Scientist: The target is a YdhG-like domain-containing protein from Bacteroidota: MIRAIDDFFYSKSEPVNGCLNALRAFILKFSPDINEVWRYSMPFYNNHGKRVCYIWINKKTGWPYLGIVQGNLVNHPDLIAENRSKMKILPIDPCIDLPVNTITEILNLALSI

The starting binder is a nanobody: EVQLVESGGRLVRTGGSLRLSCAASGYTFDDYTMGWFRQAPGKEREVVAAITAIENDTWYADSVKGRFTISRDNAKNTVYLQMNSLKPEDTAVYYCARDRLGDGNYNDESDYDYWGQGTQVTVSS

Computed backbone of the complex, before any changes:
């Protein structure tokens, strides 16, 4: 009955739960052409059929992060690769308001590819 | 239950080639990053190569770049390690492992939740 994506967004404790739902809402409102799917056991966001970004949680820090599928093509100072060769992430402190200006810059770059 | 079964390890000469296979079962194979690790006698286990579920992106340890190729066949639930130009220092037990993060840190051993039994590769001079 409950979709896996619903379980992901409603099974976390605060402040992570509020952060995840705020990020979800921001991505979906960013463009009418963005659609959400459950893929790779995580929330995934496509634009015009192209995979753009996803949401996940770093298990060591407990922080949500915005993952950029083609991170190697997005040059932004706040994106972190760590050991990833293509994808990059923006860690998001769940205890503060979303960094909406940073997320906007990153999504504009990611969608312009 | 999740099972990972490695095969293909054997004795080969320096400069030789060998392909390892890892058959996976008990989970949605397509959704997970897979890695190959190795442990030489008296050494810590180290990551050799990884391949993500997202975009089939690959990562290699510096010691094997250009010689080893990781690949996957999602239809067969199998990950492979093609090893070329083998050296005696490649002698180790090779382990297949599943990363529980779809995009995790490819070489972070703590992110892998299931491991195979290992297959022995021995490279003679």
């Amino acid at each position: 009955m409950i979709r896996a994506i619903d379980d992901f967004f409603y099974s976390k404790s605060e402040p992570v739960n509020g952060c995840l739902n705020a990020l979800r809402a921001f991505i979906l409102k960013f463009s009418p052409d963005i659609n959400e799917v459950w893929r790779y056991s995580m929330p995934f966001y496509n634009n015009h059929g192209k995979r753009v970004c996803y949401i996940w949680i770093n298990k060591k820090t407990g922080w949500p992060y915005l993952g950029i599928v083609q991170g190697n093509l997005v040059n932004h100072p706040d994106l972190i690769a760590e050991n990833r060769s293509k994808m990059k992430i923006l860690p998001i402190d769940p205890c503060i308001d979303l960094p909406v200006n940073t997320i906007t810059e990153i999504l504009n770059l990611a969608l312009s590819i | 239950e999740v099972q990972l079964v490695e095969s293909g390890g054997r004795l080969v000469r320096t400069g030789g080639s060998l392909r390892l296979s890892c058959a996976a079962s008990g989970y949605t194979f397509d959704d997970y990053t897979m890695g190959w690790f190795r442990q030489a006698p008296g050494k810590e286990r180290e990551v050799v190569a990884a391949i993500t579920a997202i975009e089939n992106d690959t990562w290699y340890a510096d010691s094997v770049k250009g010689r080893f190729t990781i690949s996957r066949d999602n239809a067969k639930n199998t990950v492979y390690l093609q090893m070329n130009s083998l050296k005696p220092e490649d002698t180790a037990v090779y382990y297949c492992a599943r990363d529980r993060l779809g995009d995790g840190n490819y070489n972070d051993e703590s992110d892998y939740d299931y491991w195979g039994q290992g297959t022995q590769v021995t490279v003679s001079s």

How does it sit on the target?

Colleague: The structures and outcomes here are all computed predictions, not laboratory measurements. Numbering is sequential along each chain. In CDR2, I54 rests against the target's Y40, M42, F44 and M87, while D57 hydrogen-bonds to its S85 and K86. In CDR3, D103 hydrogen-bonds to target Y54 and Y65 and forms a salt bridge with target R84. The binder's D108 and D111 pair with target K60 and K59, respectively.

Scientist: After I54L in CDR2 and G102V in CDR3, does it bind more or less avidly?

Colleague: More avidly, the prediction says, so this mutant becomes the reference. Leucine keeps target Y40, F44 and M87 and trades M42 for Y54. Valine lies against target Y40 and M42, where glycine only grazes M42. Together they probably cover this hydrophobic patch more fully.

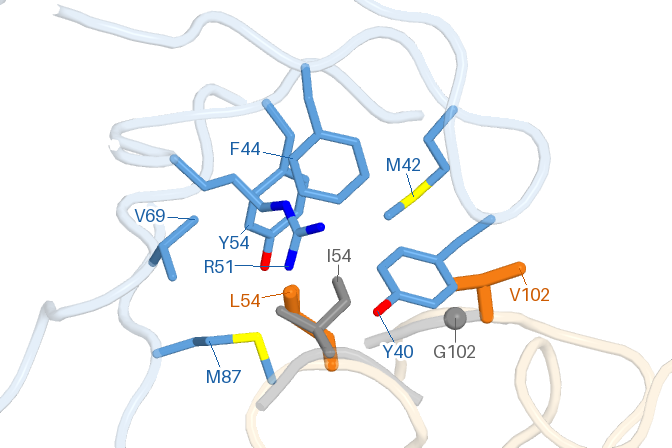
I54L and G102V near target Y40, M42, F44, Y54 and M87, with old side chains gray, new ones orange and target residues blue. Only one of the repeated predictions is pictured each time, with dashes for its possible hydrogen bonds; the text goes by what most predictions agree on, which may be fewer bonds.

Scientist: Would E55Y in CDR2 with D103W in CDR3 strengthen the grip?

Colleague: No, the predicted grip is far weaker. In the reference, E55 touches target V69 and its backbone bonds to target K86, while D103 engages target Y54, Y65 and R84. The mutant cannot be placed reliably. Tryptophan cannot make aspartate's salt bridge, but either replacement could be responsible.

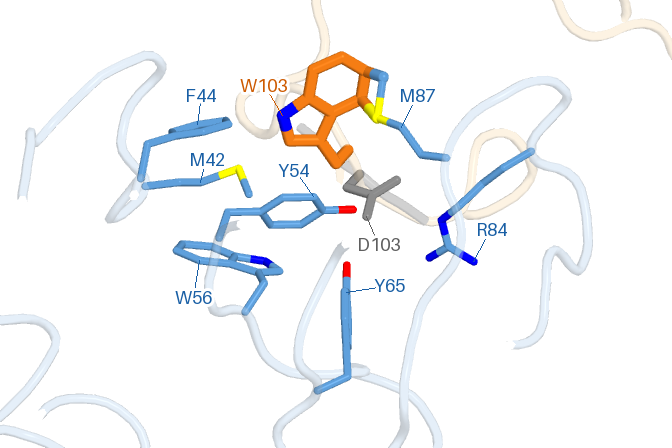
D103W near target Y54, W56, Y65 and R84.

Scientist: Does T58G in CDR2 with N105L in CDR3 undermine what the reference does well?

Colleague: Yes, it is predicted to undermine it badly. T58 bonds through its backbone to target S85, and N105 only brushes target E82 and N83. Glycine might loosen that backbone, though the mutant has no dependable pose to show it.

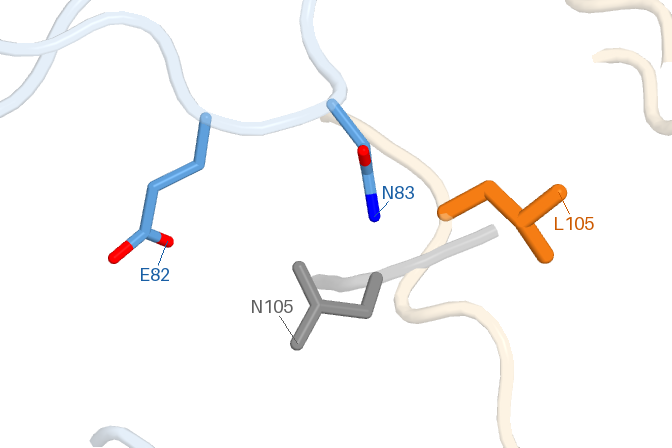
N105L beside target E82 and N83.

Scientist: With D57W in CDR2 and R100E in CDR3, is binding more or less avid?

Colleague: Less avid, as modelled, and the new contacts are uncertain. R100 sits near the target's like-charged K59, so reversing its charge looks reasonable. But D57 hydrogen-bonds to the target loop at S85 and K86, and a bulky ring there may cost more than the reversal could return.

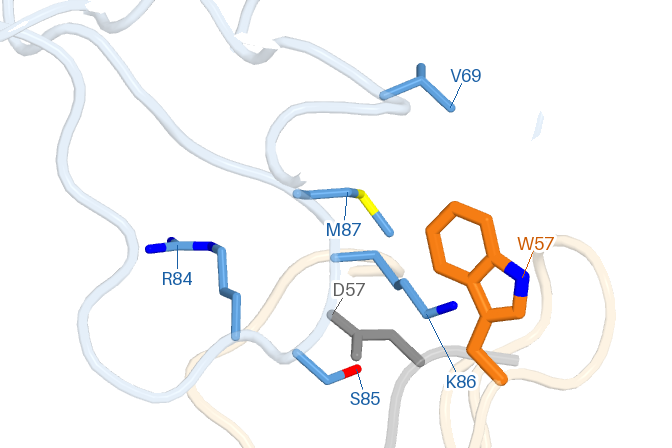
D57W near target R84, S85, K86 and M87.

Scientist: Would D30V in CDR1 with L54W tighten the hold?

Colleague: No, a much weaker hold is expected, with no clear pose. D30 scarcely reaches target Y40, whereas L54 nestles among target Y40, F44, Y54 and M87. I suspect tryptophan overfills that space, but the replacements aren't separated.

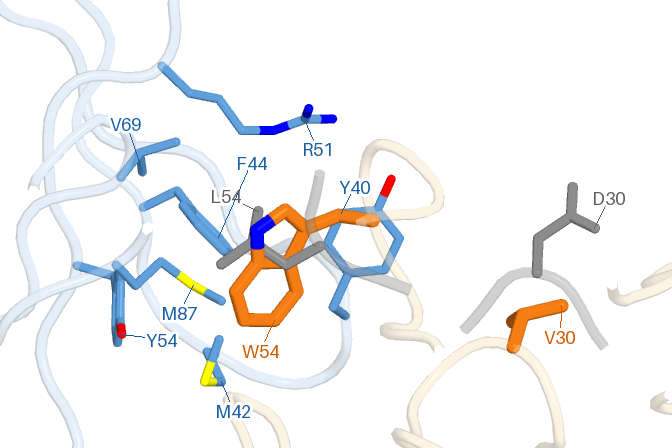
L54W and D30V with target Y40, F44, Y54 and M87.

Scientist: Do D30S and D57N undercut the reference?

Colleague: Yes, severely in the prediction, and the mutant's placement is unresolved. D30 is marginal beside target Y40, while D57 bonds to the backbone of target S85 and K86. Asparagine is similar in size but loses the charge and swaps an acceptor for a donor, which may matter there. A role for D30S remains possible.

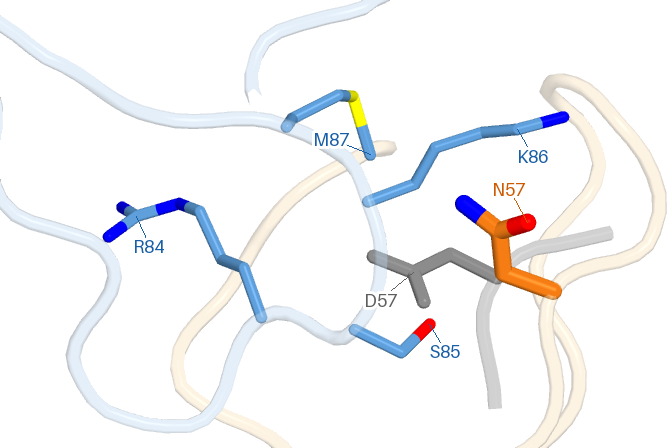
D57N beside target R84, S85, K86 and M87.

Scientist: After W59S in CDR2 and N107L in CDR3, does it bind more or less avidly?

Colleague: More avidly, by prediction, and both are carried forward. Tryptophan simply leans on target N83; serine also bonds to its backbone. Leucine exchanges asparagine's hydrogen bond to that residue for packing. The binder's T58 gains bonds to target S85, and its D57 to the backbone of target M87, suggesting CDR2 settles closer to this loop.

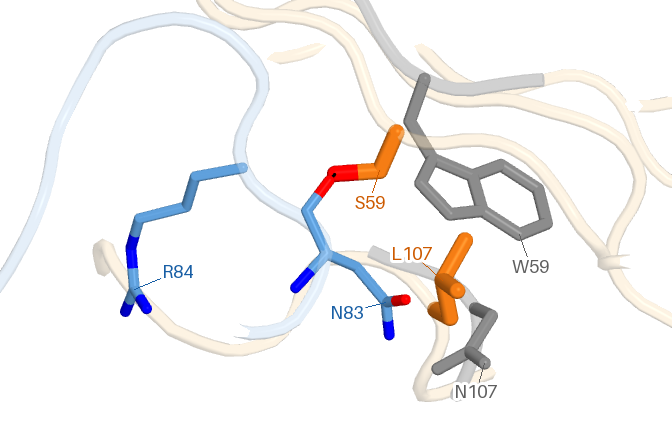
W59S and N107L near target N83 and R84.

Scientist: Would N105P strengthen the grip?

Colleague: No, it weakens the computed grip. Asparagine skims target N83 and R84, and proline does likewise while also brushing E82. Those contacts don't explain the loss; proline may constrain CDR3 unfavorably.

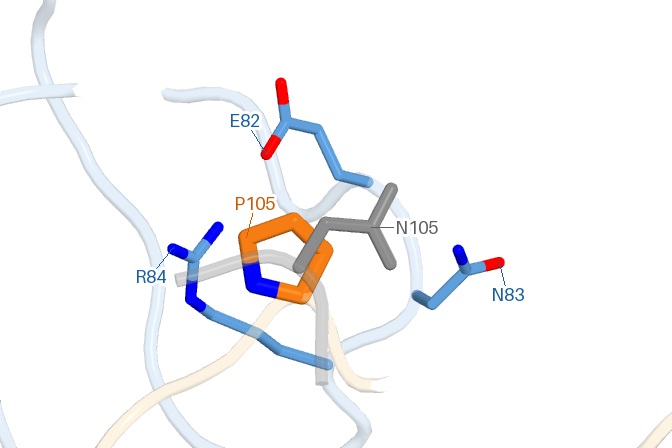
N105P near target E82, N83 and R84.

Scientist: Does the reversal S59W undermine the reference?

Colleague: Yes, predicted binding falls sharply. Tryptophan still touches target N83 but lacks serine's bond to its backbone. The binder's D57 and T58 also lose bonds to the backbone of target M87 and S85. A salt bridge gained between its E55 and target R51 apparently doesn't compensate.

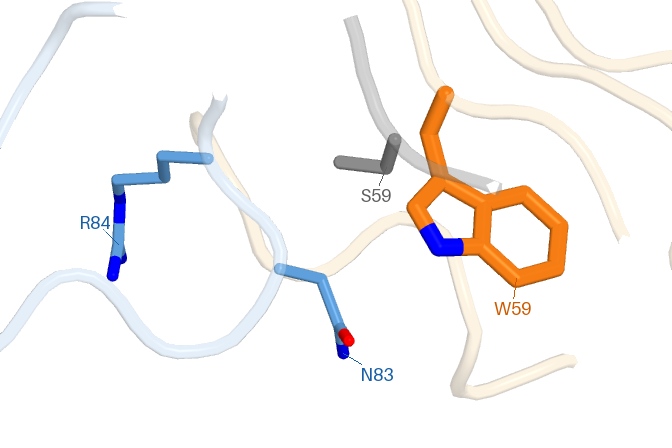
S59W beside target N83 and R84.

Scientist: With N105P and Y106K together in CDR3, is binding more or less avid?

Colleague: Far less avid, as computed. Proline now presses against target R84, while lysine gives up tyrosine's faint contacts with target R84 and M87. A positive charge near that arginine may be unwelcome, but proline is already unfavorable alone, and these light contacts explain little.

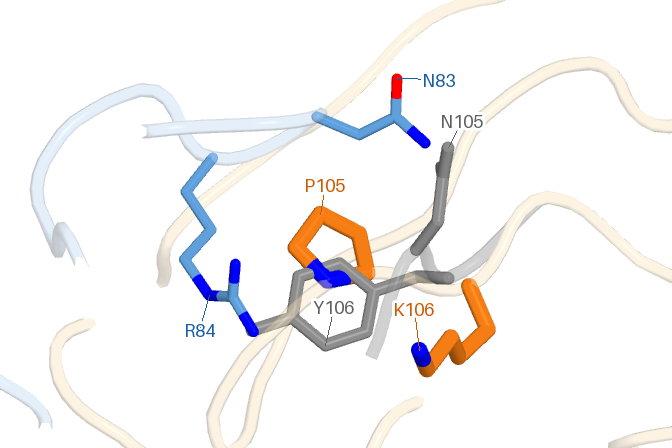
N105P and Y106K near target N83 and R84, with the old binder laid onto the new pose.

Scientist: Would T52S in CDR2 strengthen the hold?

Colleague: Yes, it strengthens predicted binding and gives the new reference. Threonine just grazes target M87, and serine makes no lasting contact, so the contacts offer no explanation. Removing a methyl group might ease the fit of CDR2.

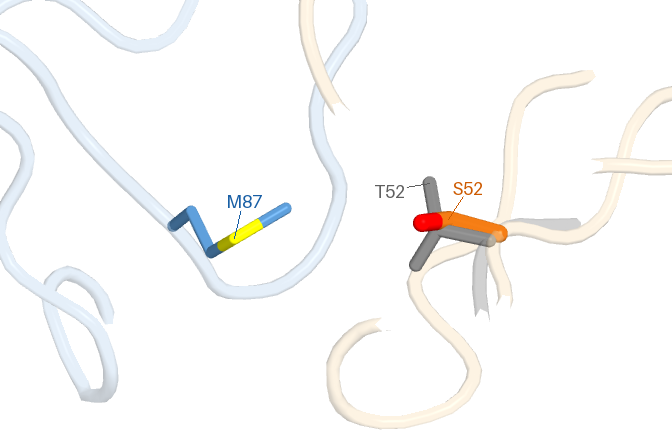
T52S near target M87.

Scientist: With S52 in place, does S59W undermine the reference?

Colleague: No, it is predicted to keep pace, though S59 stays. The bond to target N83's backbone disappears again, along with bonds from T58 to target S85. This time D57 keeps its bond to target M87, D103 adds a backbone bond to target Y65, and Y106 meets target N83. These may offset the losses, so serine's advantage seems to depend on its surroundings.

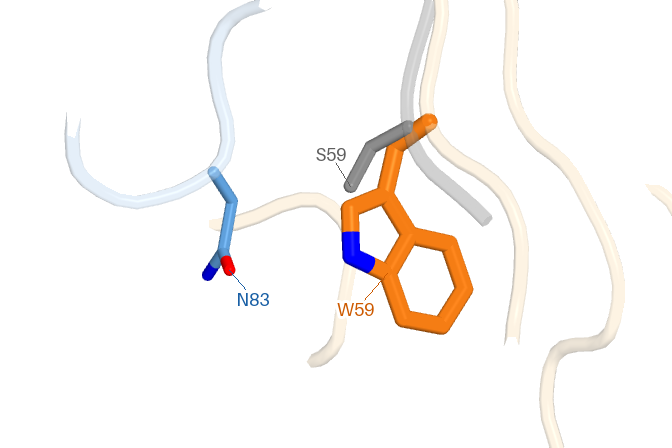
S59W beside target N83.

Scientist: After V102Y, does it bind more or less avidly?

Colleague: Much less avidly, the prediction says. Tyrosine keeps target M42 but leaves Y40, reaching target Y54, W56 and M87. Meanwhile the binder's D103 loses its hydrogen bonds to target Y54 and Y65. The larger ring appears to gain contacts at its neighbor's expense.

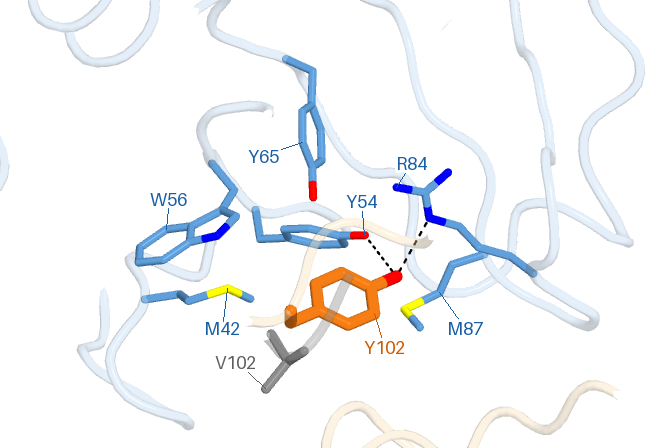
V102Y among target M42, Y54, W56, Y65 and M87, with the old binder laid onto the new pose.

Scientist: Would A53I in CDR2 with D111W in CDR3 improve the grip?

Colleague: No, the modelled grip is far weaker, without a trustworthy pose. A53 lies against target Y40, and D111 forms a salt bridge with target K59. Crowding the first site, removing the charge at the second, or both could account for it.

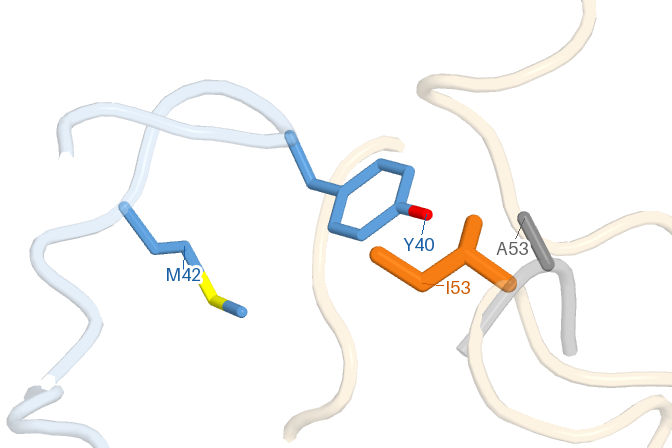
A53I near target Y40 and M42.

Scientist: Does the reversal L54I undermine the reference?

Colleague: Yes, a large loss is predicted. Isoleucine keeps target Y40, F44 and M87 but touches M42 instead of the target's Y54. Since the side chains are isomers, shape seems decisive, with leucine's branch farther from the backbone better suiting this patch.

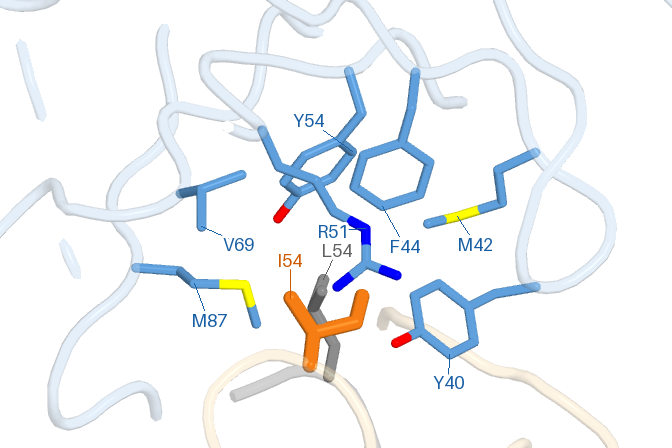
L54I among target Y40, M42, F44, Y54 and M87.

Scientist: With S59T and V102W, is binding more or less avid?

Colleague: Far less avid, as modelled. Threonine preserves serine's contacts with target N83, although T58 loses a backbone bond to target S85. Tryptophan leaves target Y40 and M42 for W56, R84 and M87, and the binder's D103 loses hold of target Y54. The resemblance to V102Y points to bulk at 102, without clearing threonine.

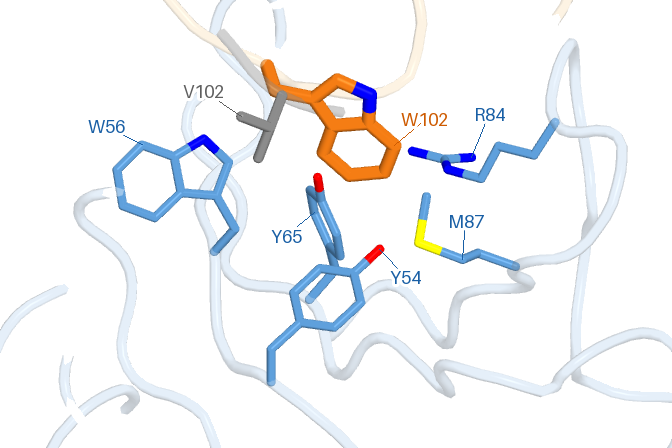
V102W near target Y54, W56, R84 and M87, with the old binder laid onto the new pose.

Scientist: Would T33S in CDR1 strengthen the grip?

Colleague: No, predicted binding stays roughly where it is, and T33 is kept. Neither side chain touches the target consistently. Contacts appear elsewhere, including from the binder's D108 and S110 to target K59, with no clear benefit.

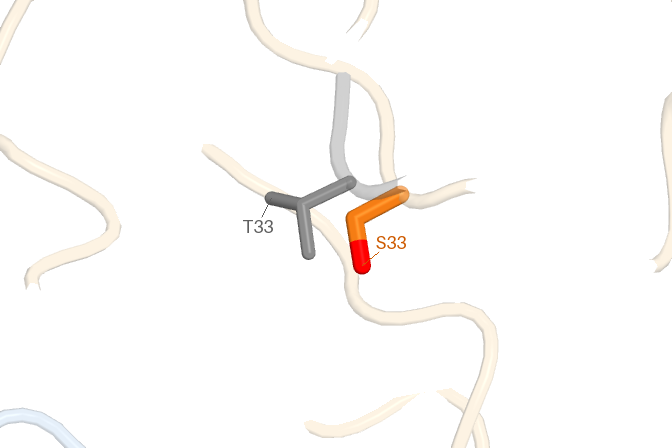
T33S, with no target residue close enough to be drawn.

Scientist: Which design is best overall?

Colleague: The one carrying T52S, I54L, W59S, G102V and N107L, which has a confidently modelled interface and is predicted to bind far better than the start: EVQLVESGGRLVRTGGSLRLSCAASGYTFDDYTMGWFRQAPGKEREVVAAISALENDTSYADSVKGRFTISRDNAKNTVYLQMNSLKPEDTAVYYCARDRLVDGNYLDESDYDYWGQGTQVTVSS

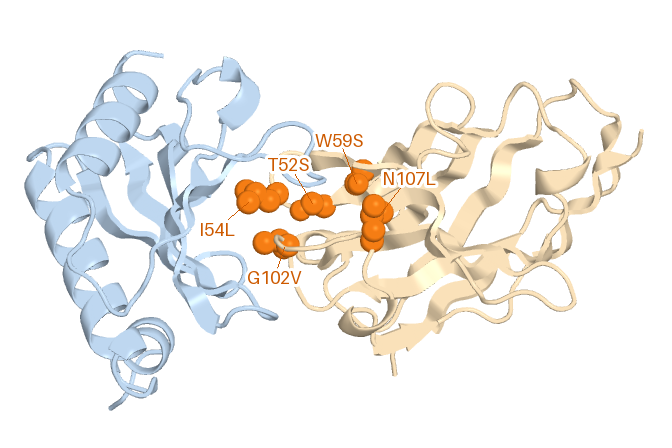
The whole final complex, with the target pale blue, the binder pale orange and side chains that differ from the start as orange spheres.

Scientist: So what does this target want from a binder?

Colleague: The predictions favor modest aliphatic side chains on the target patch formed by Y40, M42, F44, Y54 and M87. That means leucine rather than isoleucine at binder position 54, and valine rather than a large aromatic at 102, with alanine retained at 53.

Around that patch they favor short polar side chains. The binder's D57, T58 and S59 bond along the target loop from N83 to M87, often to its backbone. D103 ties together target Y54, Y65 and R84, and D111 pairs with target K59. The case for these aspartates rests on contacts and paired replacements, so their separate contributions are uncertain. Serine is preferred to threonine at 52 and is the safer choice at 59, where tryptophan keeps pace only alongside S52.

They disfavor proline at 105 and added bulk that disturbs D103's hydrogen bonds, even when the larger side chain finds new contacts of its own.